The site on this Legionella transporter posed a problem of mixed chemistry: a binder had to cover a greasy helix while also meeting a polar surface studded with charges. All structures and binding outcomes here came from computer prediction, and none was measured.

Target sequence: MAIRYLSFNLRINKLLSKVLLLFLISISHTMASEQPVSKVTIPGTVPELLQEMDEYGLAIYKDLEMNRLSEVRQHAFVILDLINALPELSQDLSPKQLKNVQSHIDAISHLIPDLIKSSDANDKKTTQRHLDKMQKLLNQLHTYYLKQKTGHFN

Starting minibinder, two helices joined by a loop: NEFMRVIEFIRRLYERLIRRLRRKLKRLQRQLREYGRIDPEIAERLRNRIRRVRRQLRIAERQFRALLALKKIVKFIRSQ

Structure prediction before any mutation:
Amino acid sequence: MAIRYLSFNLRINKLLSKVLLLFLISISHTMASEQPVSKVTIPGTVPELLQEMDEYGLAIYKDLEMNRLSEVRQHAFVILDLINALPELSQDLSPKQLKNVQSHIDAISHLIPDLIKSSDANDKKTTQRHLDKMQKLLNQLHTYYLKQKTGHFN
Amino acid sequence: NEFMRVIEFIRRLYERLIRRLRRKLKRLQRQLREYGRIDPEIAERLRNRIRRVRRQLRIAERQFRALLALKKIVKFIRSQ
Repeated sequence: MAIRYLSFNLRINKLLSKVLLLFLISISHTMASEQPVSKVTIPGTVPELLQEMDEYGLAIYKDLEMNRLSEVRQHAFVILDLINALPELSQDLSPKQLKNVQSHIDAISHLIPDLIKSSDANDKKTTQRHLDKMQKLLNQLHTYYLKQKTGHFN
Repeated sequence: NEFMRVIEFIRRLYERLIRRLRRKLKRLQRQLREYGRIDPEIAERLRNRIRRVRRQLRIAERQFRALLALKKIVKFIRSQ
């Protein structure tokens, strides 16, 4: 009698363990299935995302310097994809820091249409103003990750 | 007891996942409203992404309900 109860419990525990593992695998699969809006491959780490944001920000400054305002749109859409990927990679931040990151992402996403509209209208001066605002927000995004890197926990 | 702790841990992971997916959906919907007048190709890609996030959310919510049902079954078995 006691041996039968022990064997039954061991089989139930093995079944429960397998079922719980399947739930964990399902969560991981759902989290990994994101697709970008641009054709550019999106990096999987925060340092690489921040570096590419800087590179494409500089590309837009170069577009303005070289009077290639028609190229601004393409580079701006890459920045949109990069900032959209950032929240999923930032879940180790405190809730307050994550809220700040998301607020900056929202602000940048509202600037990108303005940047594109002014560049499409060939308005270099207005495009420069929007670009400077966007770059300021991108620089502030960096600061939320510098505090984590220097060991300021809490 | 130990299985209940693991179930509770997984439940919290699903709650976080569902909250993240809902926040992402809301953000993408705002972006579609703004970009929809600017570029039809980007608007279509945003609509496709919104559809994918909605599917992910439905799956996560269904699995969350299945986990709650499992929790009830485990409680019942252990109360015997």

Each mutant was made from the best design so far and compared with it, and its swaps were carried forward only if predicted binding improved. Residues belong to the binder unless marked as the target's.

The first mutant carried R to V at position 20 and Q to R at position 56. Predicted affinity was maintained. On the first helix, V20 traded a hydrogen bond to target Q91 for contact with target P87 and E88. On the second, R56 formed salt bridges to target E34 and E88, possibly offsetting that loss.

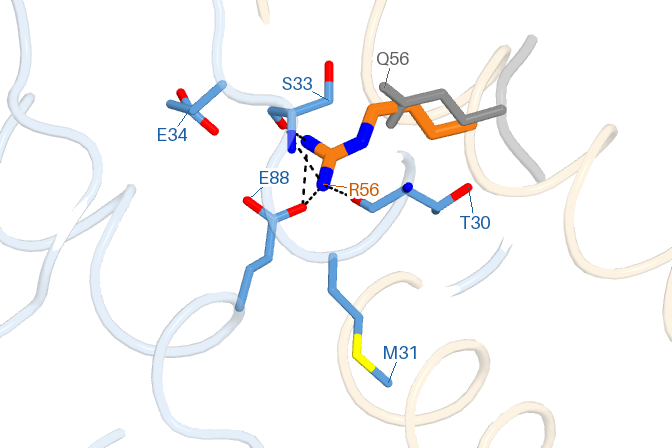
Q to R at position 56, with the old side chain gray, the new one orange and target residues, including E34 and E88, blue. Throughout, dashed lines are the polar contacts of just the one model drawn; the description keeps to bonds found in a majority of the models.

With F to W at position 3 and R to H at position 45, the modelled interaction was essentially unaffected. The larger W3 added a hydrogen bond to target N13, while H45 left target V37 to hydrogen-bond with target D81.

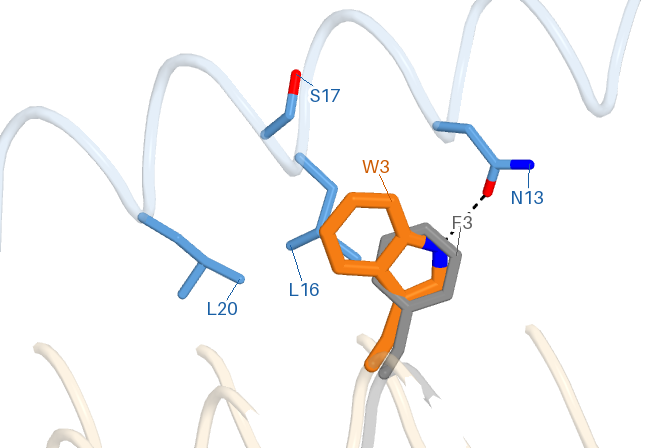
F to W at position 3, beside target N13, L16, S17 and L20.

For R to H at position 45 with R to Q at position 52, the takeaway was that predicted binding improved. H45 met target F77 and D81 and removed a positive charge from beside target K39. Q52 hydrogen-bonded to the backbone of target Q35, a residue the arginine had only grazed. Neither swap was isolated, and both were kept.

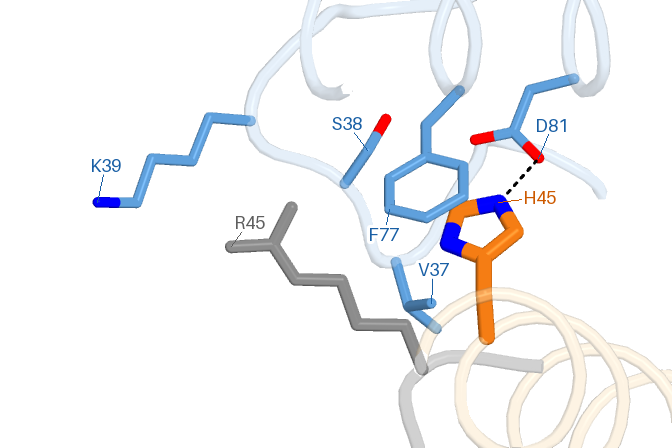
R to H at position 45, beside target K39, F77 and D81.

L to V at position 28, Y to R at position 35 and H to Y at position 45 amounted to a predicted impairment. R35 lost the tyrosine's contact with target P113, and V28 had no lasting contact. Y45 hydrogen-bonded to target N84 while R27 and Q31 stopped doing so, suggesting competition for that amide.

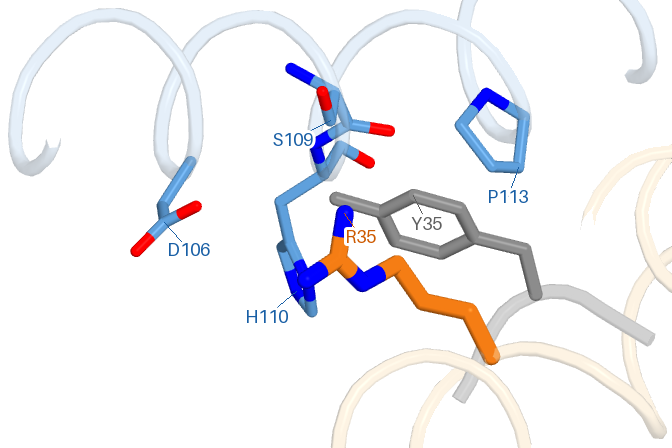
Y to R at position 35, beside target S109, H110 and P113.

Next came D to E at position 39 and Q to L at position 63. Predicted affinity worsened sharply. In the loop, E39 kept the salt bridge to target R73 and stayed near the like charge of target D120, while L63 settled against target F23. I38 lost target P113, perhaps through loop strain, but the contacts hardly explained so large a drop.

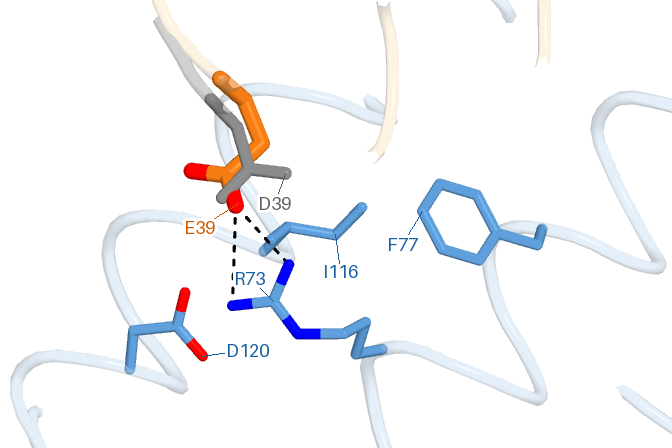
D to E at position 39, beside target R73, I116 and D120.

With I to K at position 42 and V to I at position 74, the computed interaction suffered. K42 gained a salt bridge to target D81 but gave up target P113 and I116, a nonpolar patch probably ill suited to a charge. Position 74 still touched target L16.

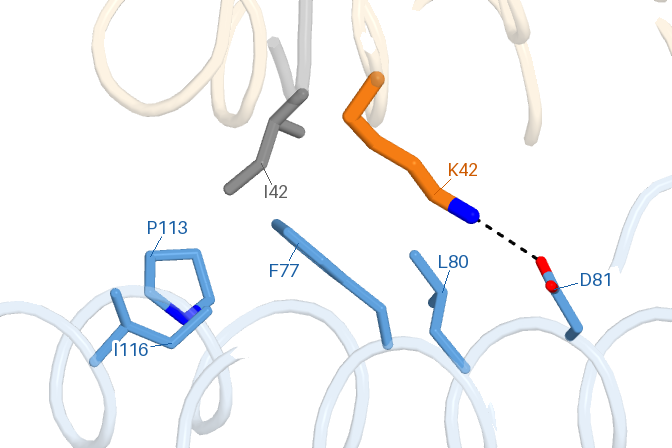
I to K at position 42, beside target F77, D81, P113 and I116.

For R to E at position 27, R to Y at position 49 and Q to F at position 63, predicted binding deteriorated. E27 turned a salt bridge with target D106 into a meeting of like charges, and Y49 lost the bridge to target D81. These losses plausibly outweighed the closer fit of F63 against target F23 and S26.

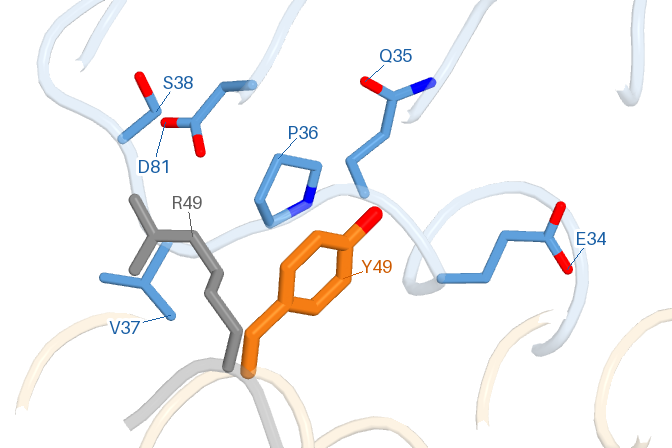
R to Y at position 49, beside target Q35, P36 and D81.

I to V at position 10 with R to K at position 27 was a large predicted impairment. The smaller V10 held target L24 but lost target L20 and F23. K27 retained its charge, yet lost the bridge to target D106 and hydrogen bonds to target N84 and S109, a network that may require arginine's broad, forked tip.

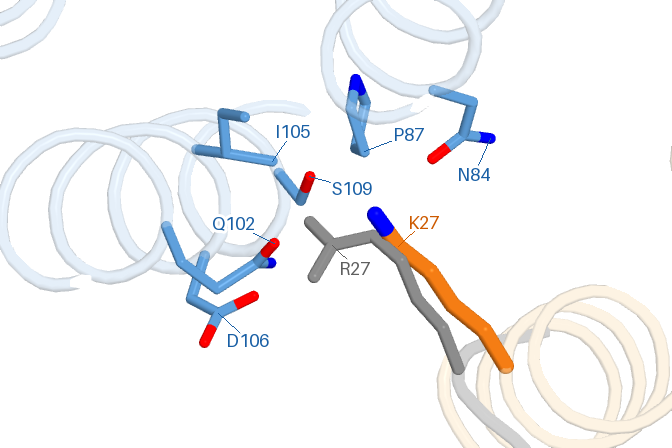
R to K at position 27, beside target N84, D106 and S109.

Another mutant paired Y to L at position 35 with R to A at position 78. Predicted affinity worsened. L35 lost target P113 and the hydrogen bonds to the backbone of target S109 and H110. Position 78 made no lasting contact either way, so the missing ring seemed the likelier cause.

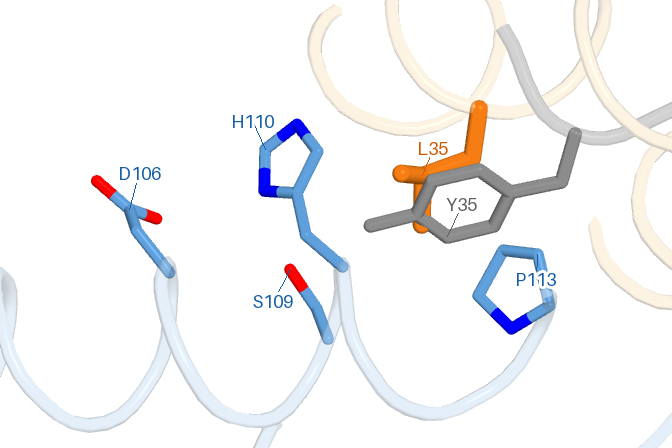
Y to L at position 35, beside target S109, H110 and P113.

With Q to A at position 31 and L to F at position 67, the modelled interaction suffered badly. Alanine could not replace the glutamine's hydrogen bond to target N84, and F67 merely preserved contact with target F23. R27 and Y35 also lost hydrogen bonds, suggesting that the wider polar network had loosened.

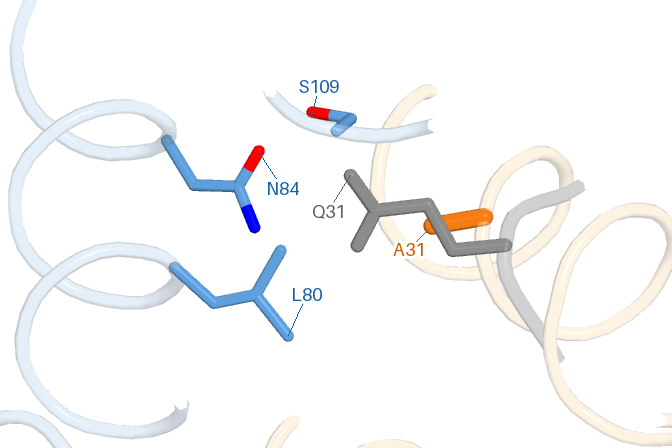
Q to A at position 31, beside target L80, N84 and S109.

For D to H at position 39, L to F at position 46 and R to D at position 49, expected binding deteriorated greatly. The binder shifted on the target, with H39 against target P113 and F46 against target F77. Position 49, now acidic, abandoned target D81 and took over the loop's bridge to target R73, which may have driven the move.

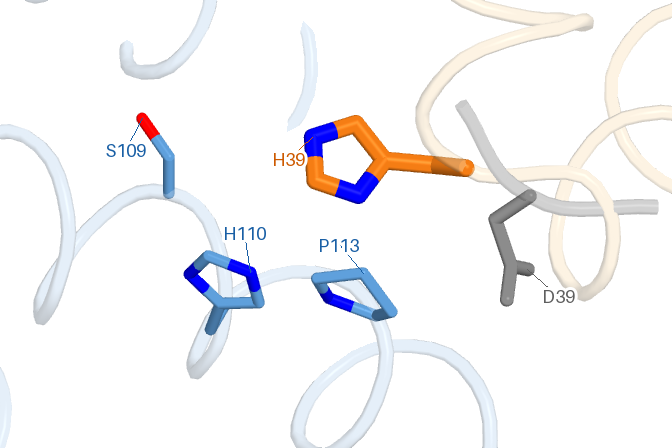
D to H at position 39, beside target S109, H110 and P113, with the old binder overlaid on the new pose.

I to V at both positions 7 and 42 was a predicted wash. V7 still reached target L20, and V42 kept target F77 and P113 while losing target I116. The trimming seemed tolerable even though the D39 bridge to target R73 disappeared.

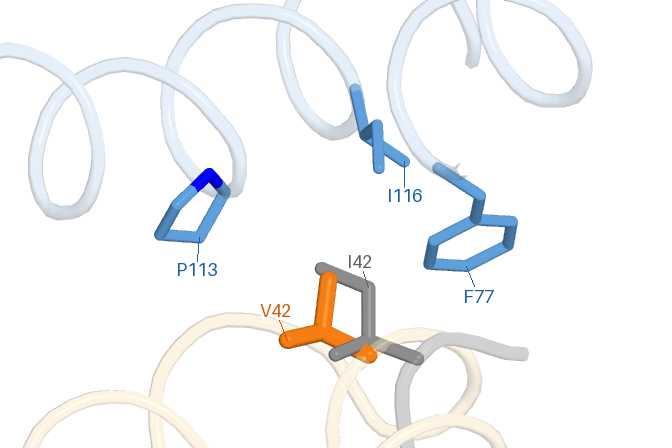
I to V at position 42, beside target F77, P113 and I116.

Then came I to V at position 10, R to L at position 49 and L to F at position 70. Computed affinity worsened. F70 spread beyond target V19 onto target L16, L20 and F23. However, V10 again lost target L20 and F23, and the uncharged L49 could not bridge to target D81.

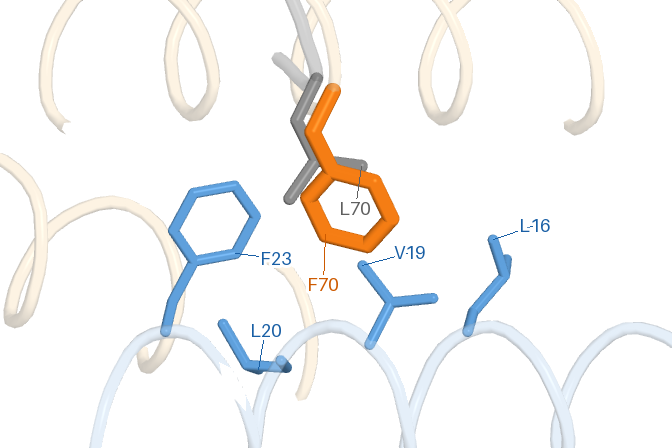
L to F at position 70, beside target L16, V19, L20 and F23.

With I to M at position 7 and L to A at position 28, the predicted interaction suffered. M7 only brushed target L20, where the isoleucine had rested, and A28 lost the leucine's faint contact with target N84. I10 also left target F23 and R49 lost its bridge to target D81, so the swaps may have unsettled how the helices sat.

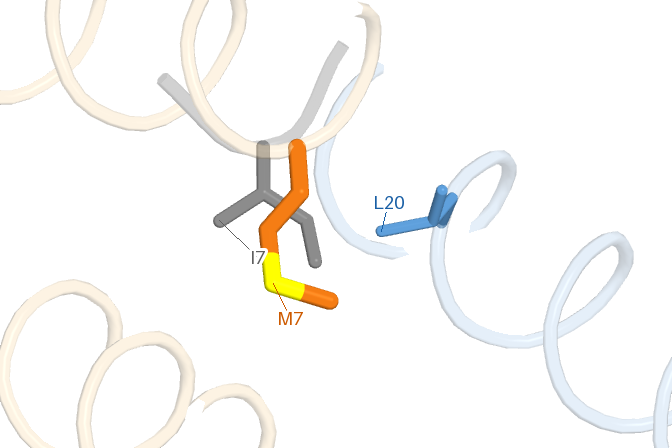
I to M at position 7, beside target L20.

For L to F at both positions 13 and 70, the takeaway was that modelled binding improved. F13 added target M31 to its contact with target I27, and F70 repeated its broad coverage, this time with I10 and R49 intact. Larger rings apparently suited the greasy helix, although their separate contributions were unknown. Both were kept.

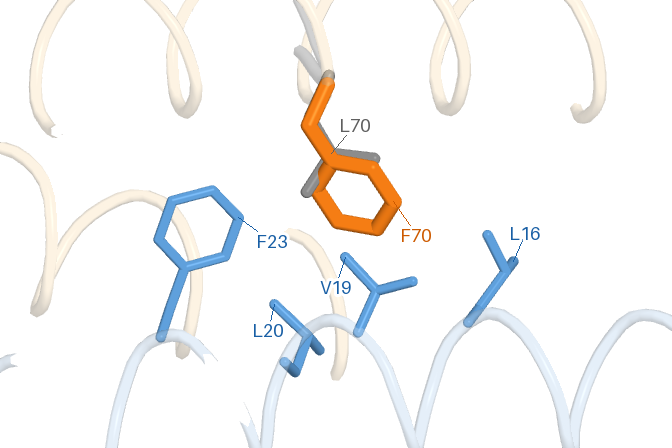
L to F at position 70, beside target L16, V19, L20 and F23.

E to L at position 41, I to L at position 42 and R to K at position 49 amounted to a predicted improvement. L41 stayed against target R73 but lost the salt bridge to it and contact with target F77. L42 touched only target F77, K49 preserved the bridge to target D81, and D39 gained contact with target I116. These contacts did not readily explain the gain. All three swaps were kept.

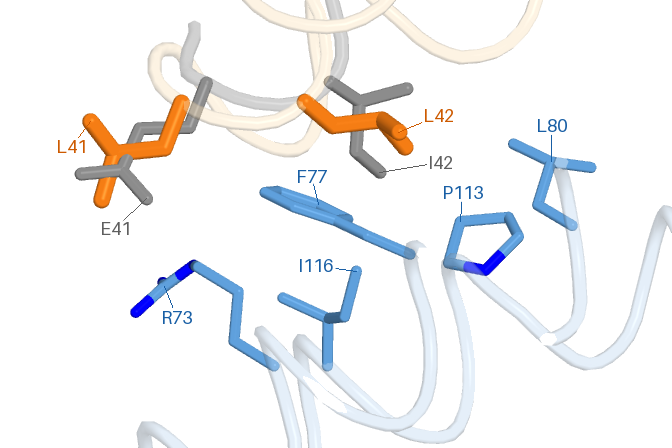
I to L at position 42 and E to L at position 41, beside target R73, F77, P113 and I116.

The next mutant carried Y to F at position 35 and Q to R at position 56. Predicted affinity was maintained. F35 lost the hydrogen bonds to target H110 but still lay against target S109, H110 and P113. The ring therefore seemed to matter more than the hydroxyl, though a new bridge from R56 to target E34 could have masked a cost.

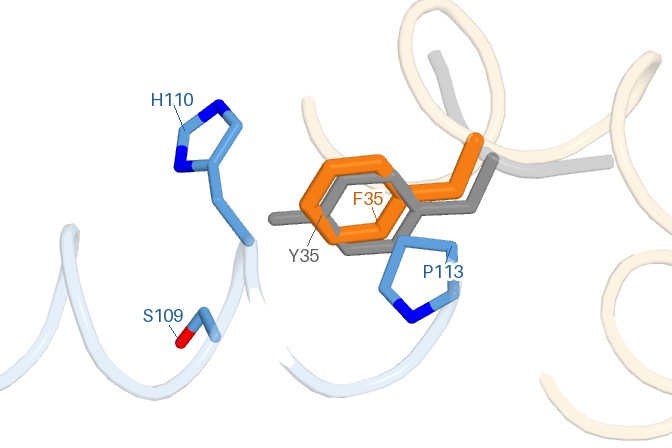
Y to F at position 35, beside target S109, H110 and P113.

With F to W at position 3 and Q to R at position 56, the computed interaction was essentially unaffected. W3 kept target N13, L16 and S17 but lost target L20, and R56 only grazed target E34.

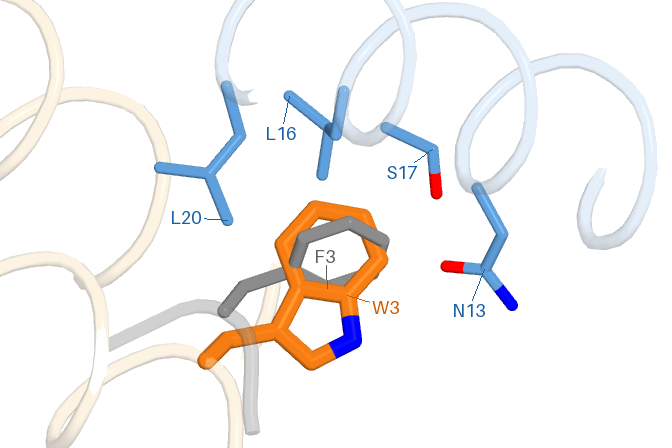
F to W at position 3, beside target N13, L16, S17 and L20.

For Q to R at position 56 with K to E at position 75, expected binding held steady. Position 56 exchanged a glancing contact with target S33 for equally faint ones with target E34 and Q35. Position 75 had no lasting target contact with either charge, which probably explained its tolerance.

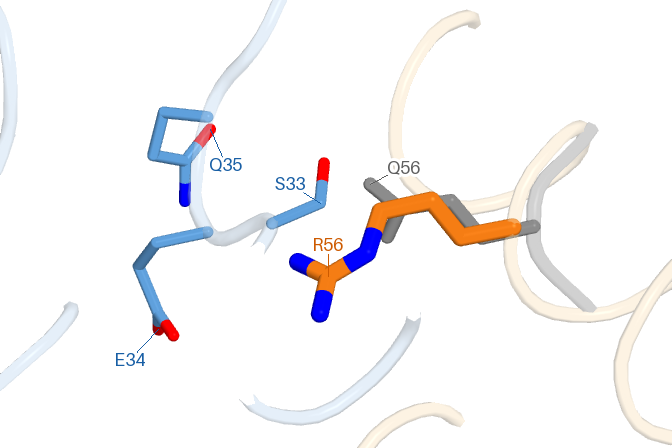
Q to R at position 56, beside target S33, E34 and Q35.

The best design overall carried F13, L41, L42, H45, K49, Q52 and F70. It was predicted to bind far better than the starting minibinder, and its interface was modelled with confidence.

Final sequence: NEFMRVIEFIRRFYERLIRRLRRKLKRLQRQLREYGRIDPLLAEHLRNKIRQVRRQLRIAERQFRALLAFKKIVKFIRSQ

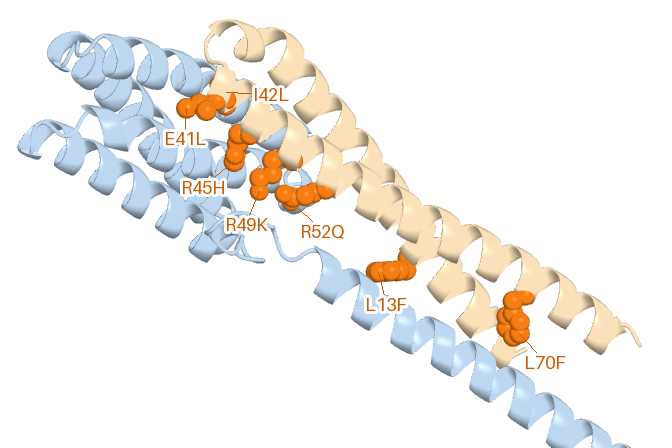
The whole final complex, with the target pale blue, the binder pale orange and the side chains that differ from the start as orange spheres.

Along the target's greasy helix, from L16 to M31, the predictions favored generous nonpolar coverage: isoleucine at binder position 10, phenylalanines together at 13 and 70, and either phenylalanine or tryptophan at 3. On the polar surface they favored arginine at 27 for target N84, D106 and S109, glutamine at 31 for target N84, and an aromatic ring at 35 reaching target P113. Around the loop and the start of the second helix, they favored aspartate at 39 near target R73, aliphatic side chains at 41 and 42, histidine at 45 for target F77 and D81 together with glutamine at 52, and a positive charge at 49 for target D81.

The predictions counted against mutants that shrank position 10, replaced R27, Q31 or D39, removed the ring at 35, put a charge at 42 or took the positive charge from 49, while arginine at 56 came with no gain. Because every mutant combined swaps, each of these preferences remained an inference.